Q: What is the target?

A: It is BtrW, a serine/threonine-protein kinase from Burkholderiaceae, or possibly one domain of it.

Q: The target sequence is: MNVTDTLDTQLDAQAPDIGELVNRLQALFDACGVPPALFQSFAMAFDEVISNIAAYGSAHDPIRIHVTVGADEVRAEVIDDGVAFDPLQLPDPDVTSALDDRAIGGLGVYLVRKMMDEVAYERREQLNCLSFRKRVAAQPDA

The starting minibinder, our first parent sequence, is: GREERLRRWKARFHESLAFIALGELTSDYFYEIFGEFDTPEARRFFAALDALYAARGTGEASERLREAQAAIDPLLDLLAPLIP

Where do they meet?

A: The site spans a mostly helical stretch of the target from P36 to Y56, loop residues including V95 and L99, and a helix carrying L107 to M115. Every structure and outcome here is a prediction from a modeled interface, not a measurement.

Q: How does a design with binder edits F13->V and E32->D fare?

A: It is predicted to be damaging. F13 rests against target M44 and E32 grazes target K114, but the edited binder cannot be placed reliably. Either edit could be responsible.

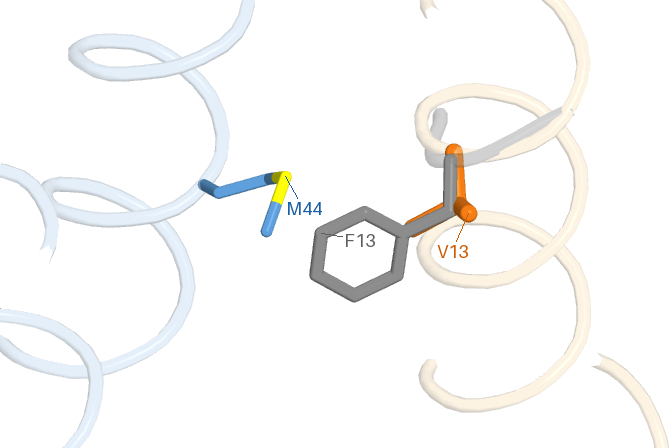
F13->V beside target M44, with the old side chain gray, the new one orange and target residues blue. Each close-up shows one of several predicted models, with close polar atoms joined by dashes; the description keeps to bonds found in a majority of the models.

Q: What about E36->I with F37->V, in a binder loop?

A: The pair is predicted to be tolerated, without gain, so the parent sequence stays. Position 36 loses a hydrogen bond to target Y110 and a salt bridge to target K114, while V37 keeps target V95 but loses Y110. A new backbone hydrogen bond from binder I33 to Y110 may partly compensate.

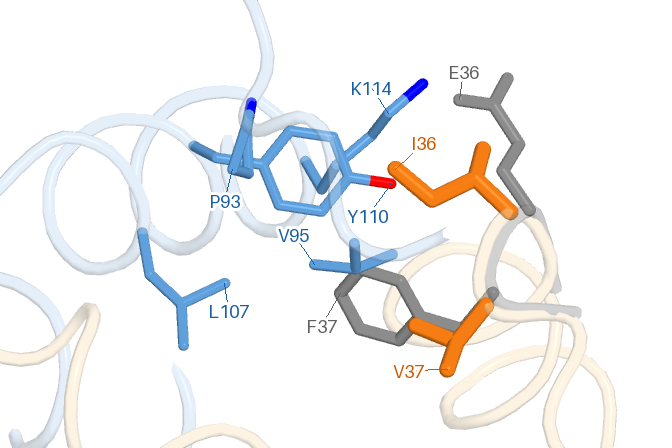
E36->I and F37->V near target V95, Y110 and K114.

Q: And P84->Q, at the binder's C-terminus?

A: The calculation favors it, and it becomes the parent sequence. Proline brushes target N52, Y56 and G105, and glutamine brushes target Y56 and G106. Such faint contacts do not explain the gain.

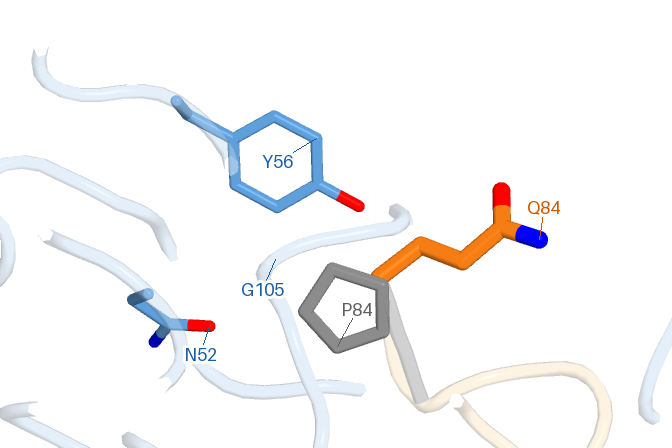
P84->Q near target N52, Y56 and G105.

Q: What do W9->M in helix 1 and F34->L in helix 2 do?

A: Their predicted effect is positive, and both carry forward. M9 keeps tryptophan's packing against target M44 and L111 but drops target E48 and G108. L34 newly grazes L111. A flexible side chain may suit this hydrophobic patch, though neither edit is isolated.

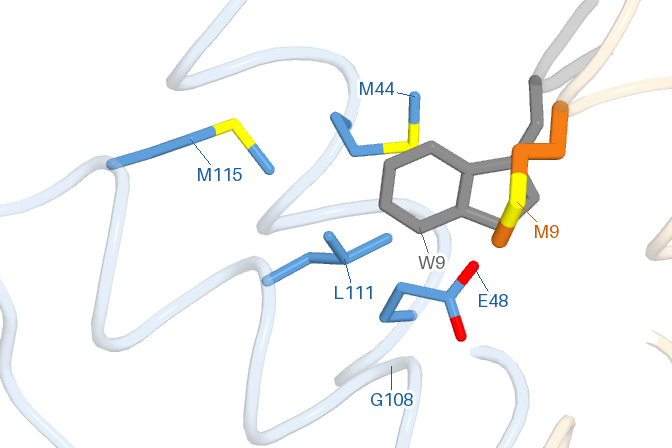
W9->M among target M44, E48, G108 and L111.

Q: How about F19->H with R64->K?

A: The predicted effect is neutral, and neither is kept. In helix 1, histidine retains phenylalanine's contact with target P36 but not target Q40. Position 64, in helix 4, has no stable target contact either way.

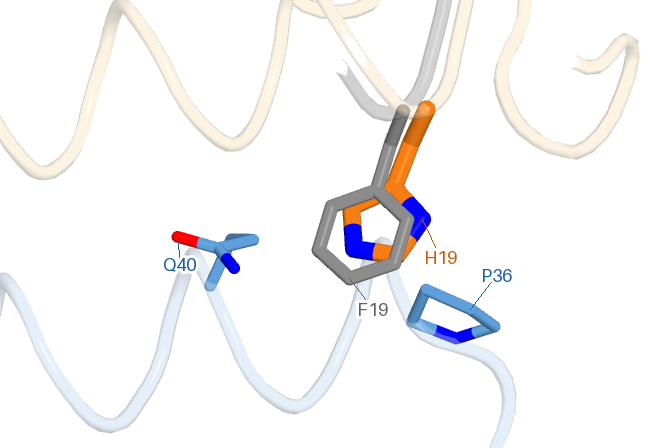
F19->H beside target P36 and Q40.

Q: What happens with F37->Y and Q84->T?

A: The calculation strongly disfavors them. Y37 keeps target Y110 but loses target L107. In the current parent sequence, Q84 hydrogen-bonds to target Y56 and, backbone to backbone, to target G106, while threonine does neither. Binder L82 also loses its G106 bond, so the cause may be shared.

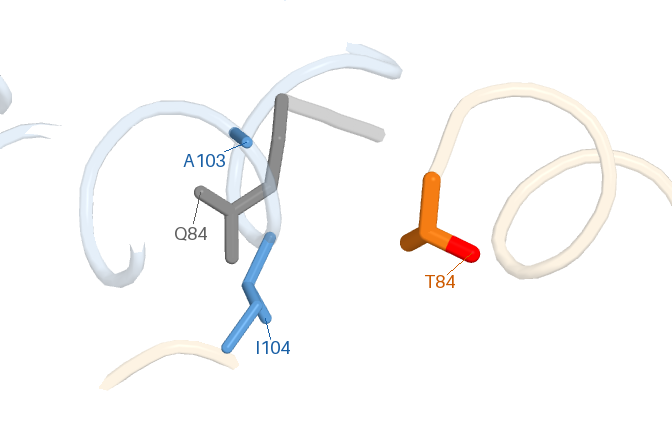
Q84->T near target A103 and I104, with the old binder laid onto the new pose.

Q: And E24->T, in the loop after helix 1?

A: The predicted effect is negative. Only a glancing contact with target P36 disappears directly, but binder S16 and Y29 let go of target Q40 as binder E15 bonds to it. The cost may be indirect.

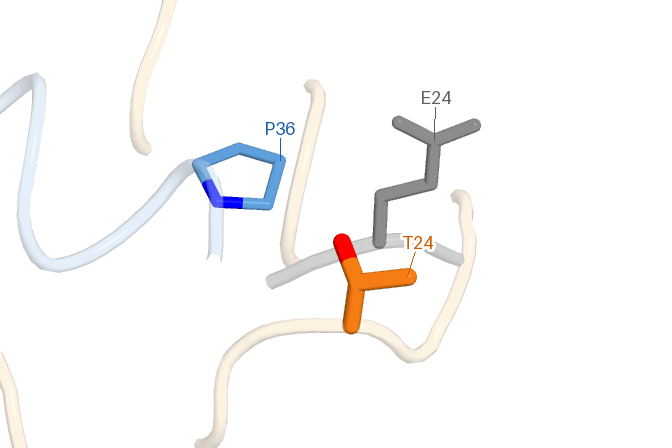
E24->T beside target P36.

Q: What of R12->M with F13->R, in helix 1?

A: This design is predicted to be severely damaging. Both original residues lie against target M44, with R12 also covering target A43, and the variant has no dependable placement. A charge at position 13 may suit that nonpolar surface poorly, but the edits are not separated.

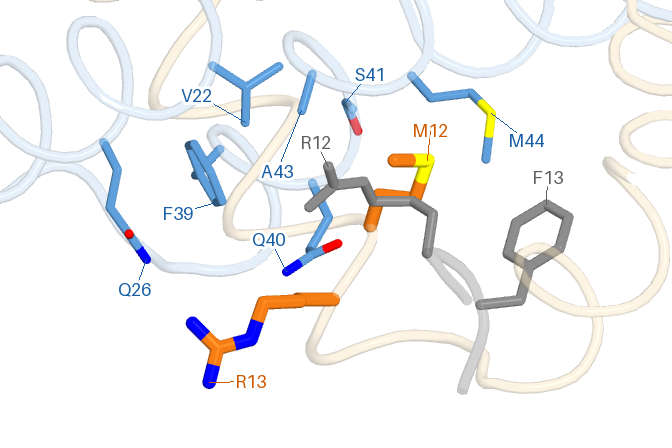
R12->M and F13->R laid onto the earlier pose, near target Q40, A43 and M44.

Q: And R12->T alone?

A: It is strongly disfavored by the calculation. Threonine still meets target M44 but not A43, and binder Y29 leaves target Q40. Arginine's long side chain probably supplies reach that threonine lacks.

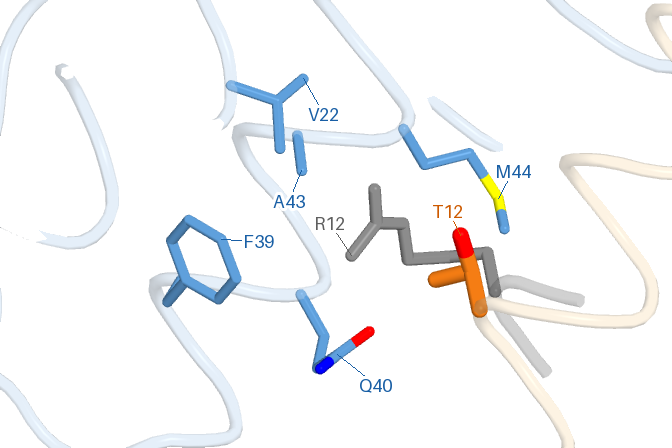
R12->T near target Q40, A43 and M44.

Q: How do L82->S, in helix 4, and Q84->Y fare?

A: They are predicted to be damaging. Serine preserves the backbone bonds to target G106 and L107 and still lies against L107, but loses leucine's packing with target P93, A98 and A103. Y84 trades hydrogen bonds for contact with target Y56 and I104. The lost hydrophobic coverage plausibly contributes.

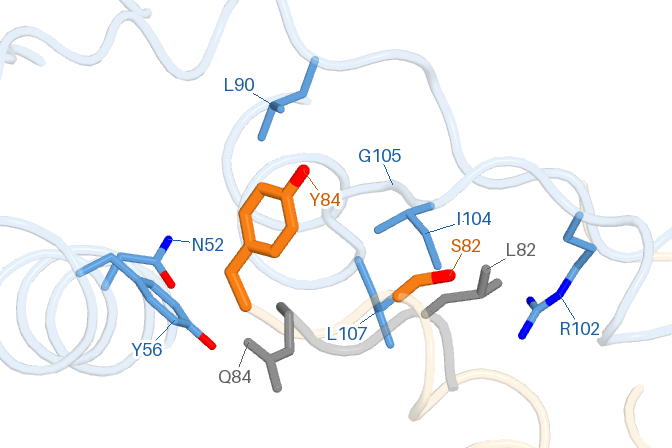
L82->S and Q84->Y near target Y56, I104 and L107.

Q: What does Q84->M do?

A: It is predicted to be tolerated, but is not adopted. Methionine only skims target Y56, I104 and G105, which suggests that glutamine's hydrogen bonds are dispensable.

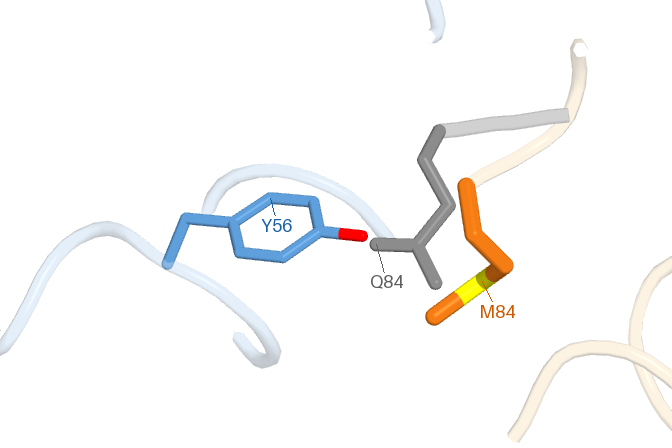
Q84->M beside target Y56.

Q: What about E24->W?

A: The predicted effect is strongly negative. Glutamate merely grazes target P36, yet with tryptophan the binder's placement becomes uncertain. Since threonine is also disfavored, the loop may depend on glutamate's charge or shape, though the contacts do not show how.

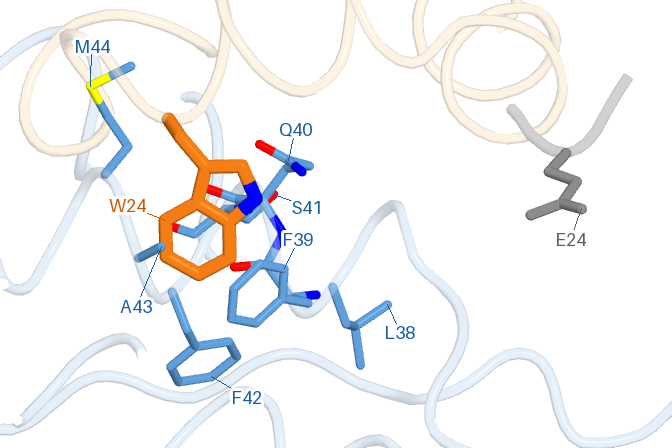
E24->W laid onto the earlier pose, with target residues L38 through M44.

Q: And F19->H combined with Q84->F?

A: The calculation disfavors this design. H19 again keeps only target P36. F84 has a backbone hydrogen bond with target Y56, but binder positions 82 and 84 both lose their bonds to target G106. The earlier tolerance of H19 points tentatively to F84.

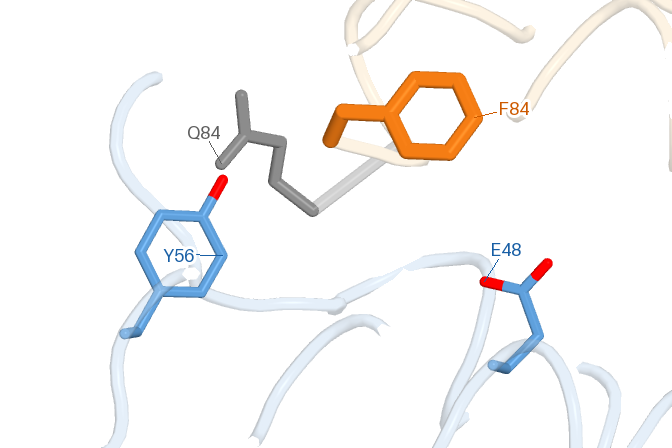
Q84->F with target E48 and Y56.

Q: How does R8->K, in helix 1, turn out?

A: It is predicted to be damaging. Arginine forms a salt bridge with target D47 and a hydrogen bond with target S51, whereas lysine just brushes target I18. Charge alone seems insufficient, perhaps because arginine's broad guanidinium group can span both partners.

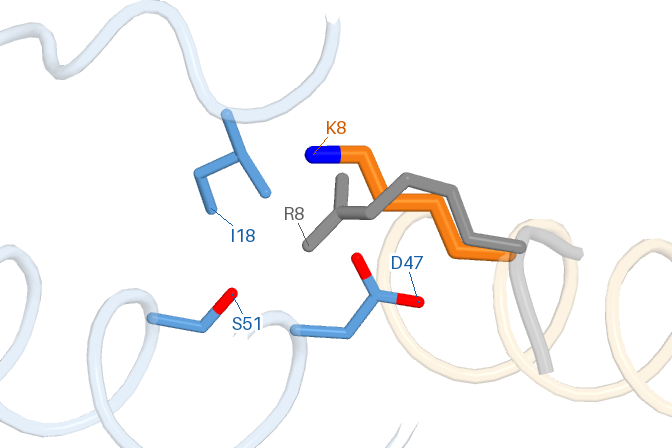
R8->K near target I18, D47 and S51.

Q: What about F37->V by itself?

A: Its predicted effect is large and negative. The ring's contacts with target L107 and Y110 vanish, as does binder T39's contact with target V95. Valine may be too short here, but its earlier tolerance alongside E36->I, in a different parent sequence, suggests that context matters.

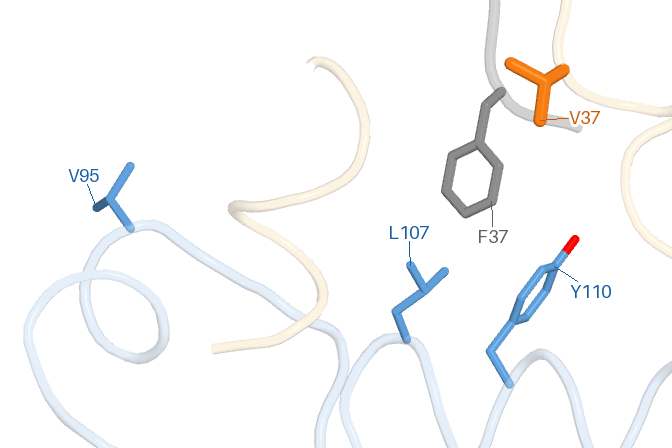
F37->V near target V95, L107 and Y110.

Q: And R5->Y in helix 1 with Y29->S in helix 2?

A: The pair is heavily disfavored by the calculation. R5 makes a salt bridge to target E48 and a hydrogen bond to target N52, while Y29 leans on target Q40. No trustworthy arrangement emerges for the variant, and either loss could matter.

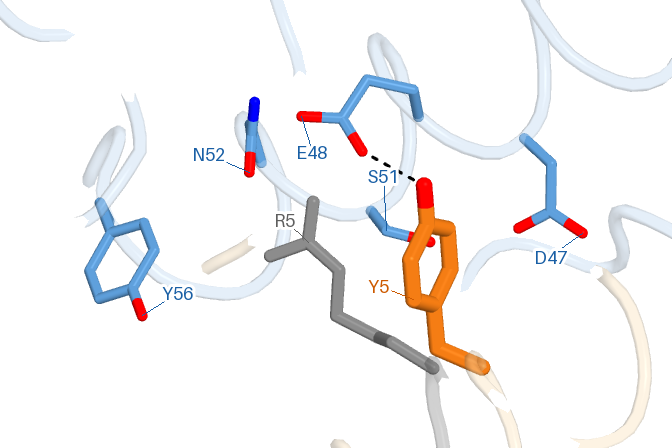
R5->Y near target E48, S51 and N52.

Q: What comes of E15->L with S16->A, in helix 1?

A: Together they are predicted to be very damaging. Both new side chains sit against target Q40, but serine's hydrogen bond to it is gone. Binder F37 also loses target L107, and binder L82 its bond to target G106. The amide of Q40 may prefer polar partners.

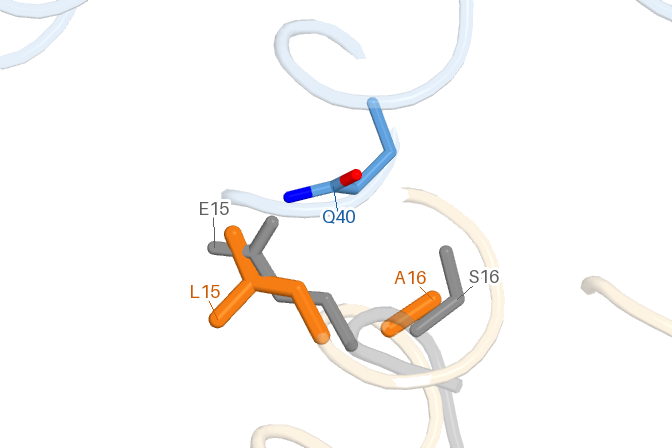
E15->L and S16->A beside target Q40.

Q: How about L25->I, in a loop, with L75->F, in helix 4?

A: This design is predicted to be highly advantageous and becomes the parent sequence. I25 adds target P36 to leucine's contact with target A37, while position 75 has no stable target contact before or after. Binder M9 gains target L107, and binder R12 and E15 gain hydrogen bonds to target Q40. The binder may seat better overall, through either edit or both.

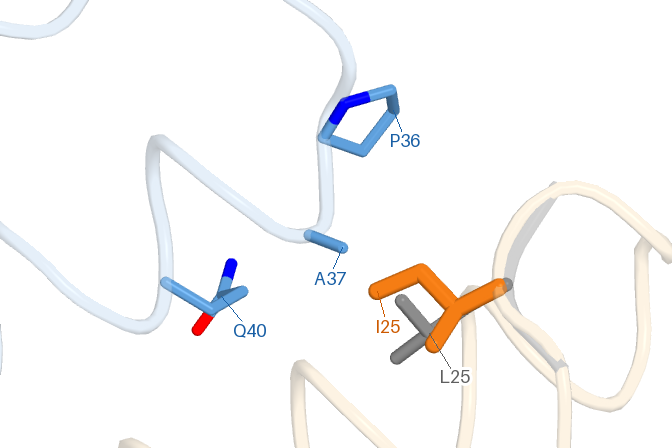
L25->I near target P36, A37 and Q40.

Q: Which design is best overall?

A: The one carrying W9->M, L25->I, F34->L, L75->F and P84->Q. It is strongly favored over the start, and its interface is predicted with confidence. Its sequence is: GREERLRRMKARFHESLAFIALGEITSDYFYEILGEFDTPEARRFFAALDALYAARGTGEASERLREAQAAIDPFLDLLAPLIQ

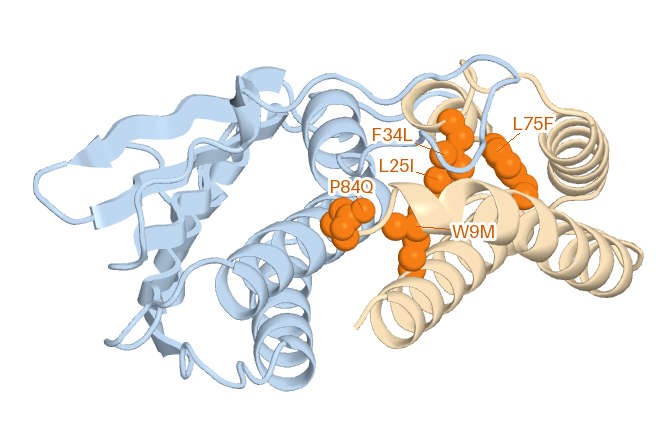
The final complex, with the target pale blue, the binder pale orange and side chains that differ from the start as orange spheres.

Q: What does this target want from a binder?

A: Along binder helix 1, the predictions favor arginines at 5 and 8 facing target E48 and D47, and long or hydrophobic side chains, M9, R12 and F13, around target M44. They also favor polar partners for target Q40 at 15 and 16. Elsewhere they favor hydrophobic coverage: I25 on target P36 and A37, F37 on target L107 and Y110, and L82 against the target loop, with backbone bonds to target G106 and L107. Several of these preferences rest on paired edits.

Binder position 84 accepts glutamine or methionine, and 19 appears to accept histidine. In the later parent sequence, the predictions argue against shortening R8, R12 or F37, and against replacing E24 with threonine or tryptophan, however little it touches the target.